A minibinder against an Actinomycetes zinc finger

The target, a zinc finger from Actinomycetes: MTEPTSLTPDAIERLTADTEPWLSCDDCFEQVDAAVEGLLGSSAPLAEPLRVHLNGCGACLEEARSLAALIADEQELTPTDAVARLDGELAR

The starting design, a 66-residue minibinder: SPRALAVAYANQLIAAGGGSVEELRRMLEEAIATLQREYGAENPDVKHSVKFLELIDRRIERRKAQ

Co-folded model of the target and the binder:
Amino acid sequence: MTEPTSLTPDAIERLTADTEPWLSCDDCFEQVDAAVEGLLGSSAPLAEPLRVHLNGCGACLEEARSLAALIADEQELTPTDAVARLDGELAR
Amino acid sequence: SPRALAVAYANQLIAAGGGSVEELRRMLEEAIATLQREYGAENPDVKHSVKFLELIDRRIERRKAQ
Repeated sequence: MTEPTSLTPDAIERLTADTEPWLSCDDCFEQVDAAVEGLLGSSAPLAEPLRVHLNGCGACLEEARSLAALIADEQELTPTDAVARLDGELAR
Repeated sequence: SPRALAVAYANQLIAAGGGSVEELRRMLEEAIATLQREYGAENPDVKHSVKFLELIDRRIERRKAQ
């Protein structure tokens, strides 16, 4: 029988992040088109709630990558470079 | 998830360096149709993917209108 332990600071951070009123997938969808356009066109950083959501939701991340690839043509970037810029912003 | 699979499949063609905007759209449309047959049109992920295809269409239309 495992003894209950106090929550570690890392566990507290995870639980807090999971319960915060960050973006739903629908909220993300409402923001992501303009956000990716701003990132690729003027290097505007992603809003923190959006960046957090994209790092935690694979489905929305893949949609954002598709948007980056699509918007790349408008910005005279390759799709690969546009996706790399998005991934770099998410990793910061 | 079914939504993630549809988009990831389309993105693999882009990553391979062979995709145009039109090809991305076509691949996504075909993936969504497959998922609708497998999971049903009422599946929330299928519905969201349809909304995403509509967003892509709006971007394509915007480019033509410029």

The site is largely helical. The target's Phe29, Leu67, Leu70 and Ile71 form a hydrophobic patch, bordered by the acidic Asp26, Asp33, Glu37, Glu62, Glu63, Asp73 and Glu74. The binder lays helix 3 across that patch, while helix 1 runs past the target's Ala59, Glu62, Glu63 and Ser66. All structures and changes in binding described here are computed predictions, with no measurement to confirm them.

Round 1 combines p.Val7Pro, p.Leu55Phe and p.Ile56Thr in the binder, and the set is predicted to impair binding. No reliable placement on the target emerges. Val7 had rested against the target's Glu62 and Glu63, Leu55 against its Phe29, Asp33 and Leu67, and Ile56 had grazed its Leu70. Proline could disrupt helix 1, but the changes cannot be separated.

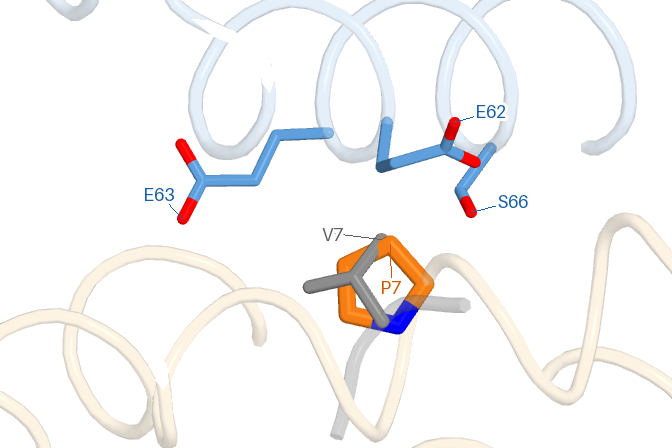
The p.Val7Pro change beside Glu62, Glu63 and Ser66, with the old side chain gray, the new one orange and target residues blue. Each close-up shows one of several predicted models, with close polar atoms joined by dashes; the description keeps to bonds found in a majority of the models.

Round 2 applies p.Arg3Tyr to the starting design, and the modelled interaction gets stronger. In helix 1, arginine's salt bridge to the target's Glu63 becomes a hydrogen bond from tyrosine, and its contact with the target's Ala59 goes. The binder shifts, pressing its His48 against Glu63 while giving up some contacts elsewhere. This trade does not clearly explain the gain. Tyr3 is carried forward in the running best.

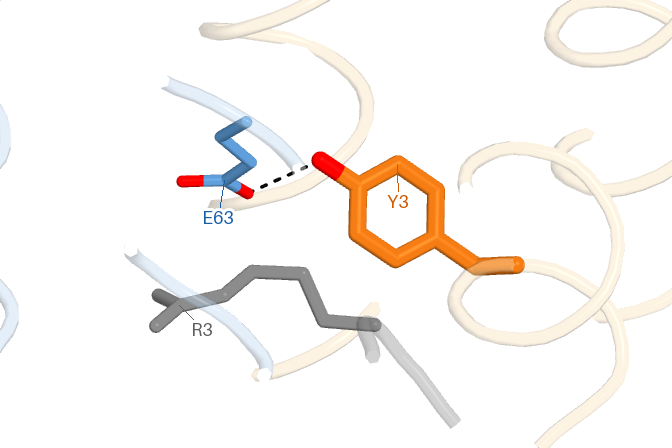
The p.Arg3Tyr change near target Glu63, with the old binder laid onto the new pose.

In round 3, p.Ala6Gly, p.Ile14Met and p.Lys51Arg are predicted to destabilize the complex greatly. The binding mode becomes uncertain. Previously Ile14 touched the target's Ala69 and Pro79, Lys51 lay against its Phe29, and Ala6 had no lasting partner. Glycine may loosen helix 1, although any of the changes could contribute.

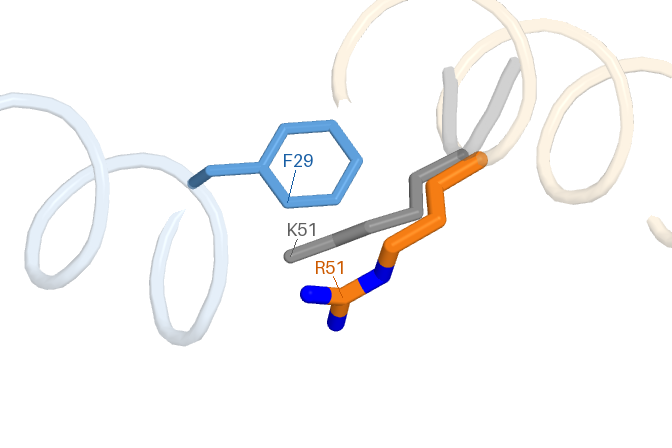
The p.Lys51Arg change near target Phe29, with the variant laid onto the earlier pose.

Round 4 makes p.Leu55Tyr alone, and the modelled interaction gets much weaker. Leucine on helix 3 had fitted among the target's Phe29, Asp33 and Leu67, whereas the variant cannot be placed with confidence. The space probably cannot take a bulky ring, which would also fit the result with phenylalanine in round 1.

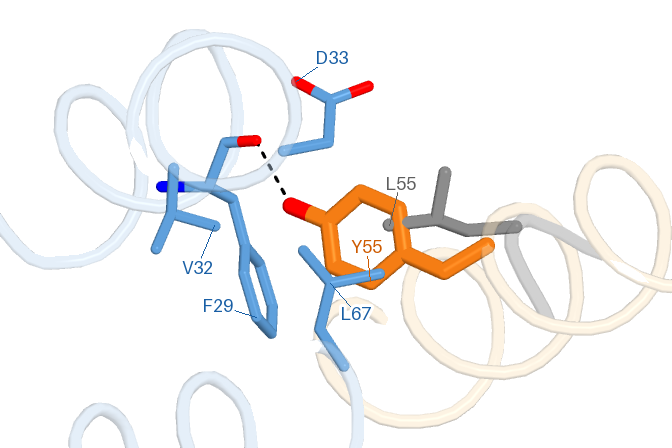
The p.Leu55Tyr change among target Phe29, Val32, Asp33 and Leu67.

Round 5, p.Tyr9Phe, is predicted to impair binding. The helix 1 tyrosine has no persistent target contact, and phenylalanine only brushes the target's Ser66. The binder moves, gaining some packing but losing the salt bridge from its Arg63 to the target's Asp73. The cost of removing the hydroxyl therefore seems indirect.

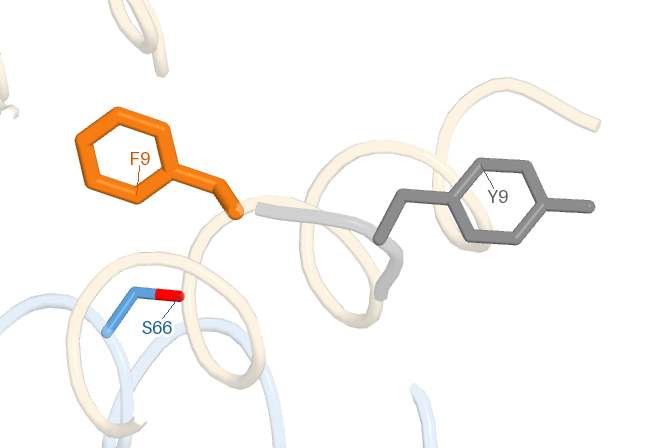
The p.Tyr9Phe change near target Ser66, with the old binder laid onto the new pose.

With p.Ala15Glu in round 6, the modelled interaction gets weaker. Alanine on helix 1 skims the target's Thr80, and glutamate adds only a glancing contact with its Val83. Meanwhile the target's Leu70 loses the binder's Ile56 and picks up its Arg63. Another negative charge may be unwelcome near an acidic target, but these contacts explain little.

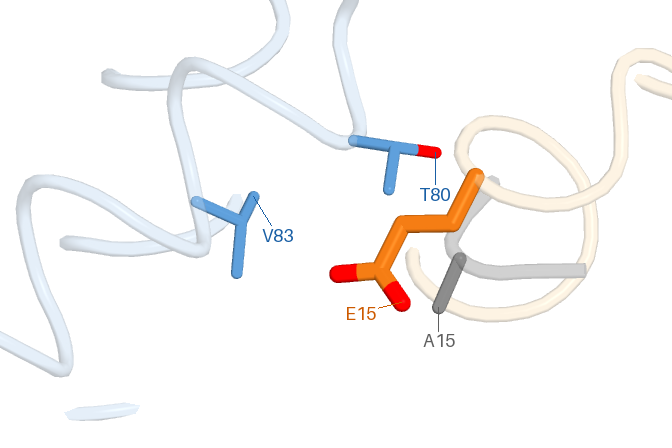
The p.Ala15Glu change beside target Thr80 and Val83.

Round 7 brings p.Phe52Leu, p.Arg58Met and p.Arg63Ser to helix 3, and together they are predicted to impair binding severely. No dependable arrangement of the complex is found. Phe52 had spanned the target's Phe29, Glu63, Ser66 and Leu67, Arg63 had paired with its Asp73, and Arg58 had no regular partner. A smaller central side chain and less positive charge are both plausible causes.

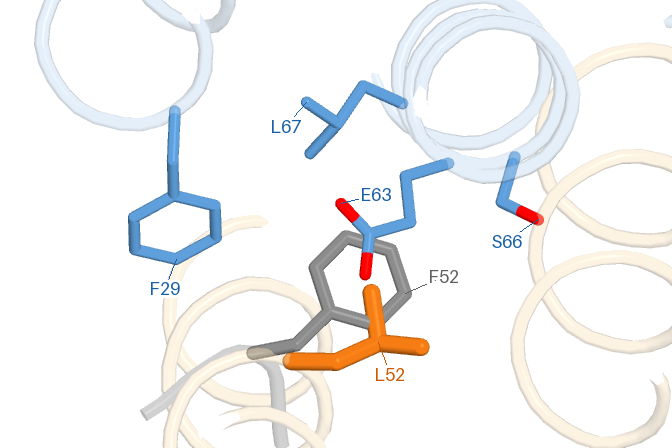
The p.Phe52Leu change among target Phe29, Glu63, Ser66 and Leu67, with the variant laid onto the earlier pose.

Round 8 takes p.Lys51Arg by itself, which is predicted to destabilize the complex. Either side chain lies on the target's Phe29, but the binder shifts, so that its Arg59 leaves the target's Leu70 and its Arg63 leaves the target's Asp73. Keeping the charge is apparently not enough. The penalty is smaller than in round 3, suggesting that the other changes there added to it.

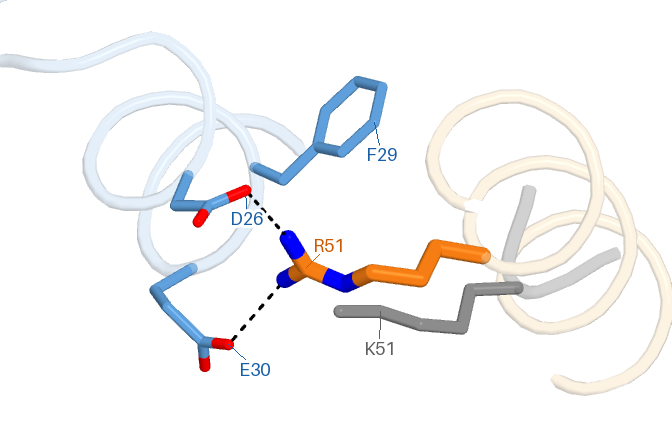
The p.Lys51Arg change beside target Asp26, Phe29 and Glu30.

Round 9 introduces p.Asn11Arg, and the modelled interaction weakens. Asparagine on helix 1 hydrogen-bonds to the target's Glu62, including its backbone, and Ser66. Arginine replaces those bonds with a salt bridge to Glu62 but comes close to the target's positive Arg65. That repulsion, along with helix 3 packing lost as the binder moves, may outweigh the new ion pair.

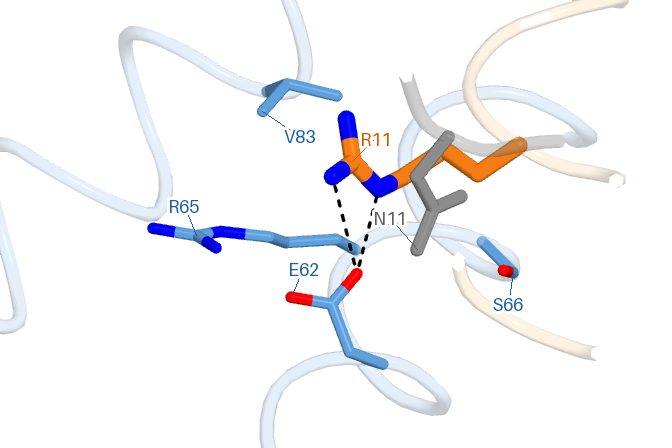
The p.Asn11Arg change near target Glu62, Arg65, Ser66 and Val83.

In round 10, p.His48Lys is predicted to destabilize the complex severely. Histidine on helix 3 had leaned on the target's Phe29 and Glu63 and hydrogen-bonded to the latter. With lysine, the binder has no well-defined position. A flexible amine presumably cannot replace a compact ring that both packs and directs a hydrogen bond.

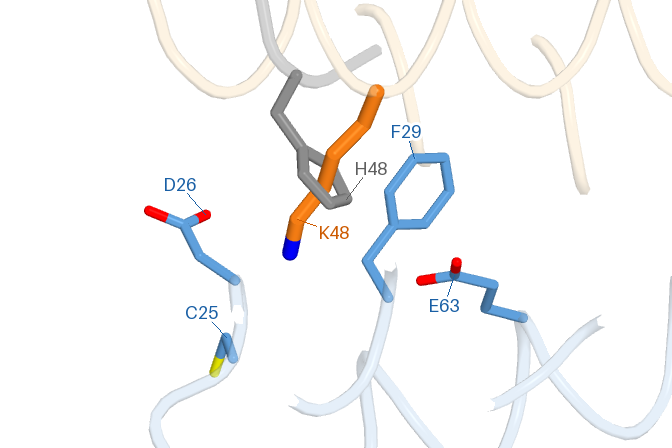
The p.His48Lys change among target Cys25, Asp26, Phe29 and Glu63.

Round 11 combines p.Ile14Val, p.Val21Tyr and p.Phe52Pro, and the modelled interaction gets far weaker. Before, Ile14 met the target's Ala69 and Pro79, Val21 on helix 2 reached its Leu70, and Phe52 sat on the hydrophobic patch. The new contacts cannot be trusted. Proline is the likeliest cause, since it removes the ring and should distort helix 3, but it is not tested alone.

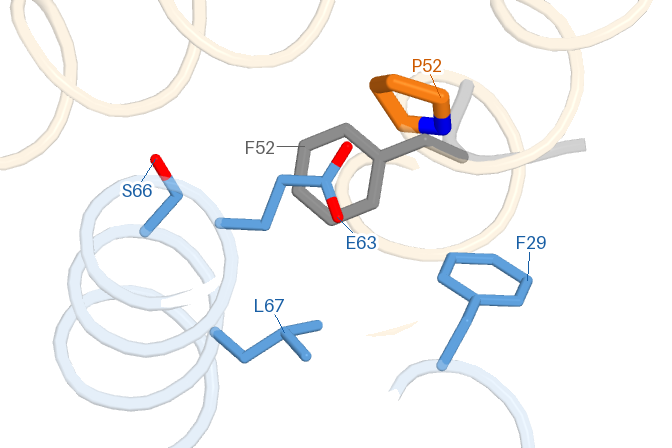
The p.Phe52Pro change among target Phe29, Glu63, Ser66 and Leu67, with the variant laid onto the earlier pose.

Round 12, p.Ile60Trp, is predicted to impair binding. Isoleucine on helix 3 just reaches the target's Leu70, while the larger tryptophan finds no steady partner. Despite added packing elsewhere, the binder's Arg63 loses the target's Asp73, so the extra bulk may disturb this end of the helix.

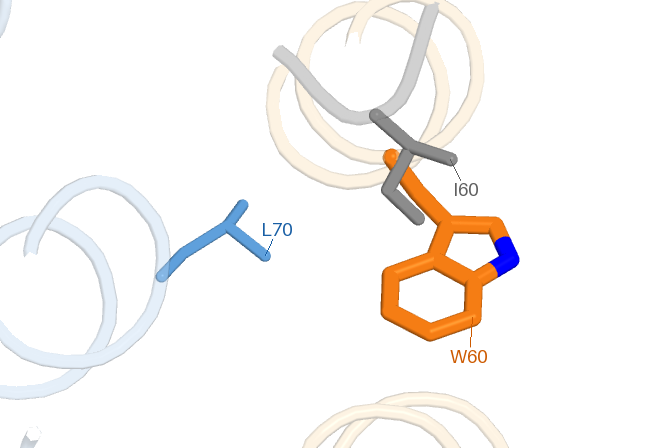
The p.Ile60Trp change beside target Leu70.

Round 13 combines p.Tyr3Arg, p.Gly19Ala and p.Glu22Pro, and the set is predicted to improve binding greatly. The restored Arg3 forms a salt bridge with the target's Glu63 and lies against its Cys25 and Ala59. As the binder resettles, Val7 gains the target's Glu63 and Ile14 its Ser66 and Leu70, though Asn11 loses its hydrogen bonds to the target's Glu62.

Neither Ala19, in a loop, nor Pro22, in helix 2, keeps contact with the target. They may stiffen the turn into that helix, and removing a glutamate may suit the acidic site, but no single change can be credited. All three are carried forward in the running best.

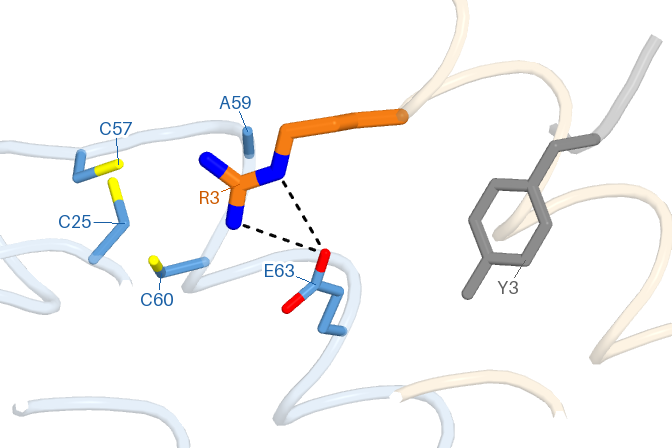
The p.Tyr3Arg change near target Cys25, Ala59 and Glu63, with the old binder laid onto the new pose.

With p.Val7His in round 14, the modelled interaction gets much weaker. Valine had tucked against the target's Glu62 and Glu63, and the variant has no convincing docked position. The larger, polar ring probably fits poorly where helix 1 approaches the target.

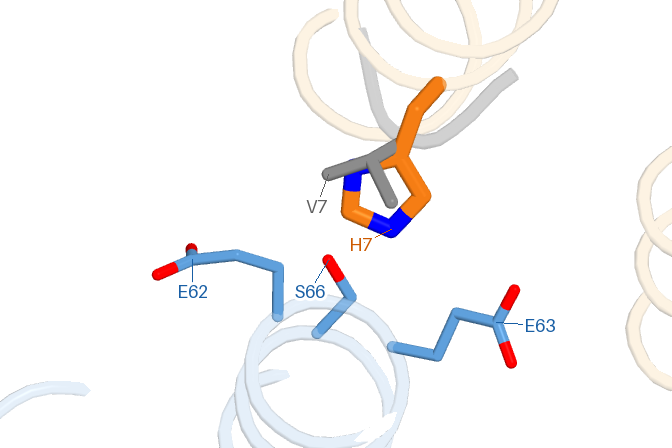
The p.Val7His change near target Glu62, Glu63 and Ser66, with the variant laid onto the earlier pose.

Round 15 makes p.Arg63Gln, which is predicted to impair binding greatly. Arginine had rested on the target's Asp73, and glutamine holds no lasting contact. The binder shifts, its Lys51 and Arg58 finding new salt bridges while its Leu55 leaves the target's Phe29 and Asp33. Positive charge at position 63 may help keep helix 3 aligned, and the new ion pairs do not appear to compensate.

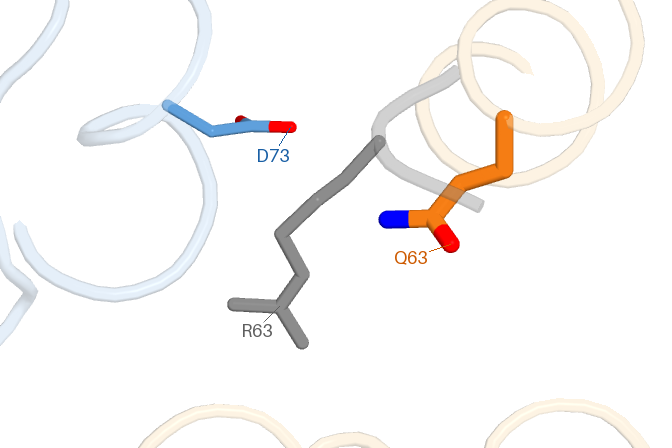
The p.Arg63Gln change near target Asp73, with the old binder laid onto the new pose.

Round 16 applies p.Ile60Trp to the current running best, where it is predicted to destabilize the complex greatly. Both side chains contact the target's Leu70. The binder's Arg63 gains a salt bridge to the target's Asp73, but its Ile56 loses the target's Leu67. Tryptophan fares badly in both backgrounds, perhaps by crowding its neighbors, though the contacts hardly explain so large a penalty.

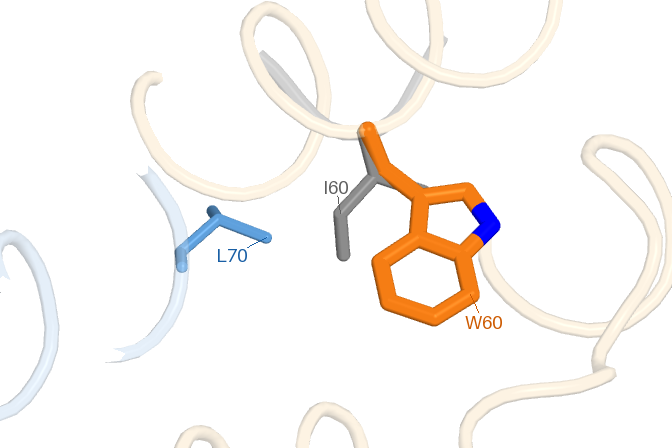
The p.Ile60Trp change next to target Leu70.

The best design overall comes from round 13: SPRALAVAYANQLIAAGGASVPELRRMLEEAIATLQREYGAENPDVKHSVKFLELIDRRIERRKAQ

Its modelled interface is confident, and it is predicted to bind far better than the start. Because position 3 is arginine again, only p.Gly19Ala and p.Glu22Pro distinguish the two designs. The net gain thus belongs to that pair, jointly, although neither holds a target contact.

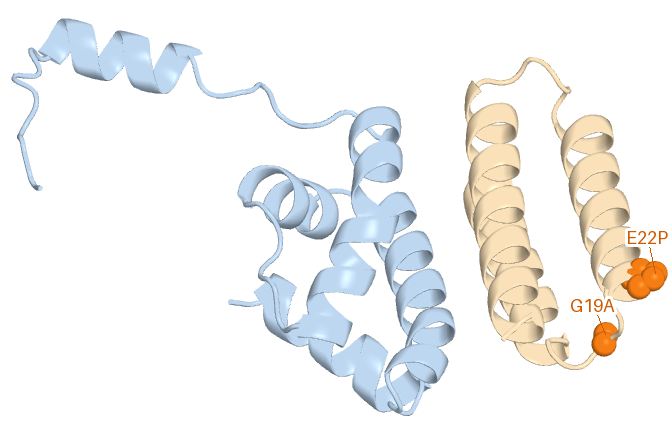
The final complex, with the target pale blue, the binder pale orange and side chains that differ from the start as orange spheres.

For this target, the predictions favor closely fitted hydrophobic side chains with positive charges around them. On binder helix 3, that means aromatic Phe52 against the target's Phe29, and aliphatic Leu55, Ile56 and Ile60 along the hydrophobic patch. His48 supplies a ring that hydrogen-bonds to the target's Glu63, and lysine is preferred to arginine at 51. Arg63 faces the target's Asp73, while Arg59, never varied, pairs with its Asp33, Glu37 and Glu74.

On helix 1, the favored design has a partner for the target's Glu63 at position 3, a compact Val7, a neutral hydrogen-bonding Asn11 and a hydrophobic Ile14, followed by Ala19 and Pro22 around the turn. The predictions argue against bulky rings at 7, 55 and 60, arginine beside the target's Arg65, glutamate at 15, loss of the charge at 63 and, less certainly, proline within the contacting helices.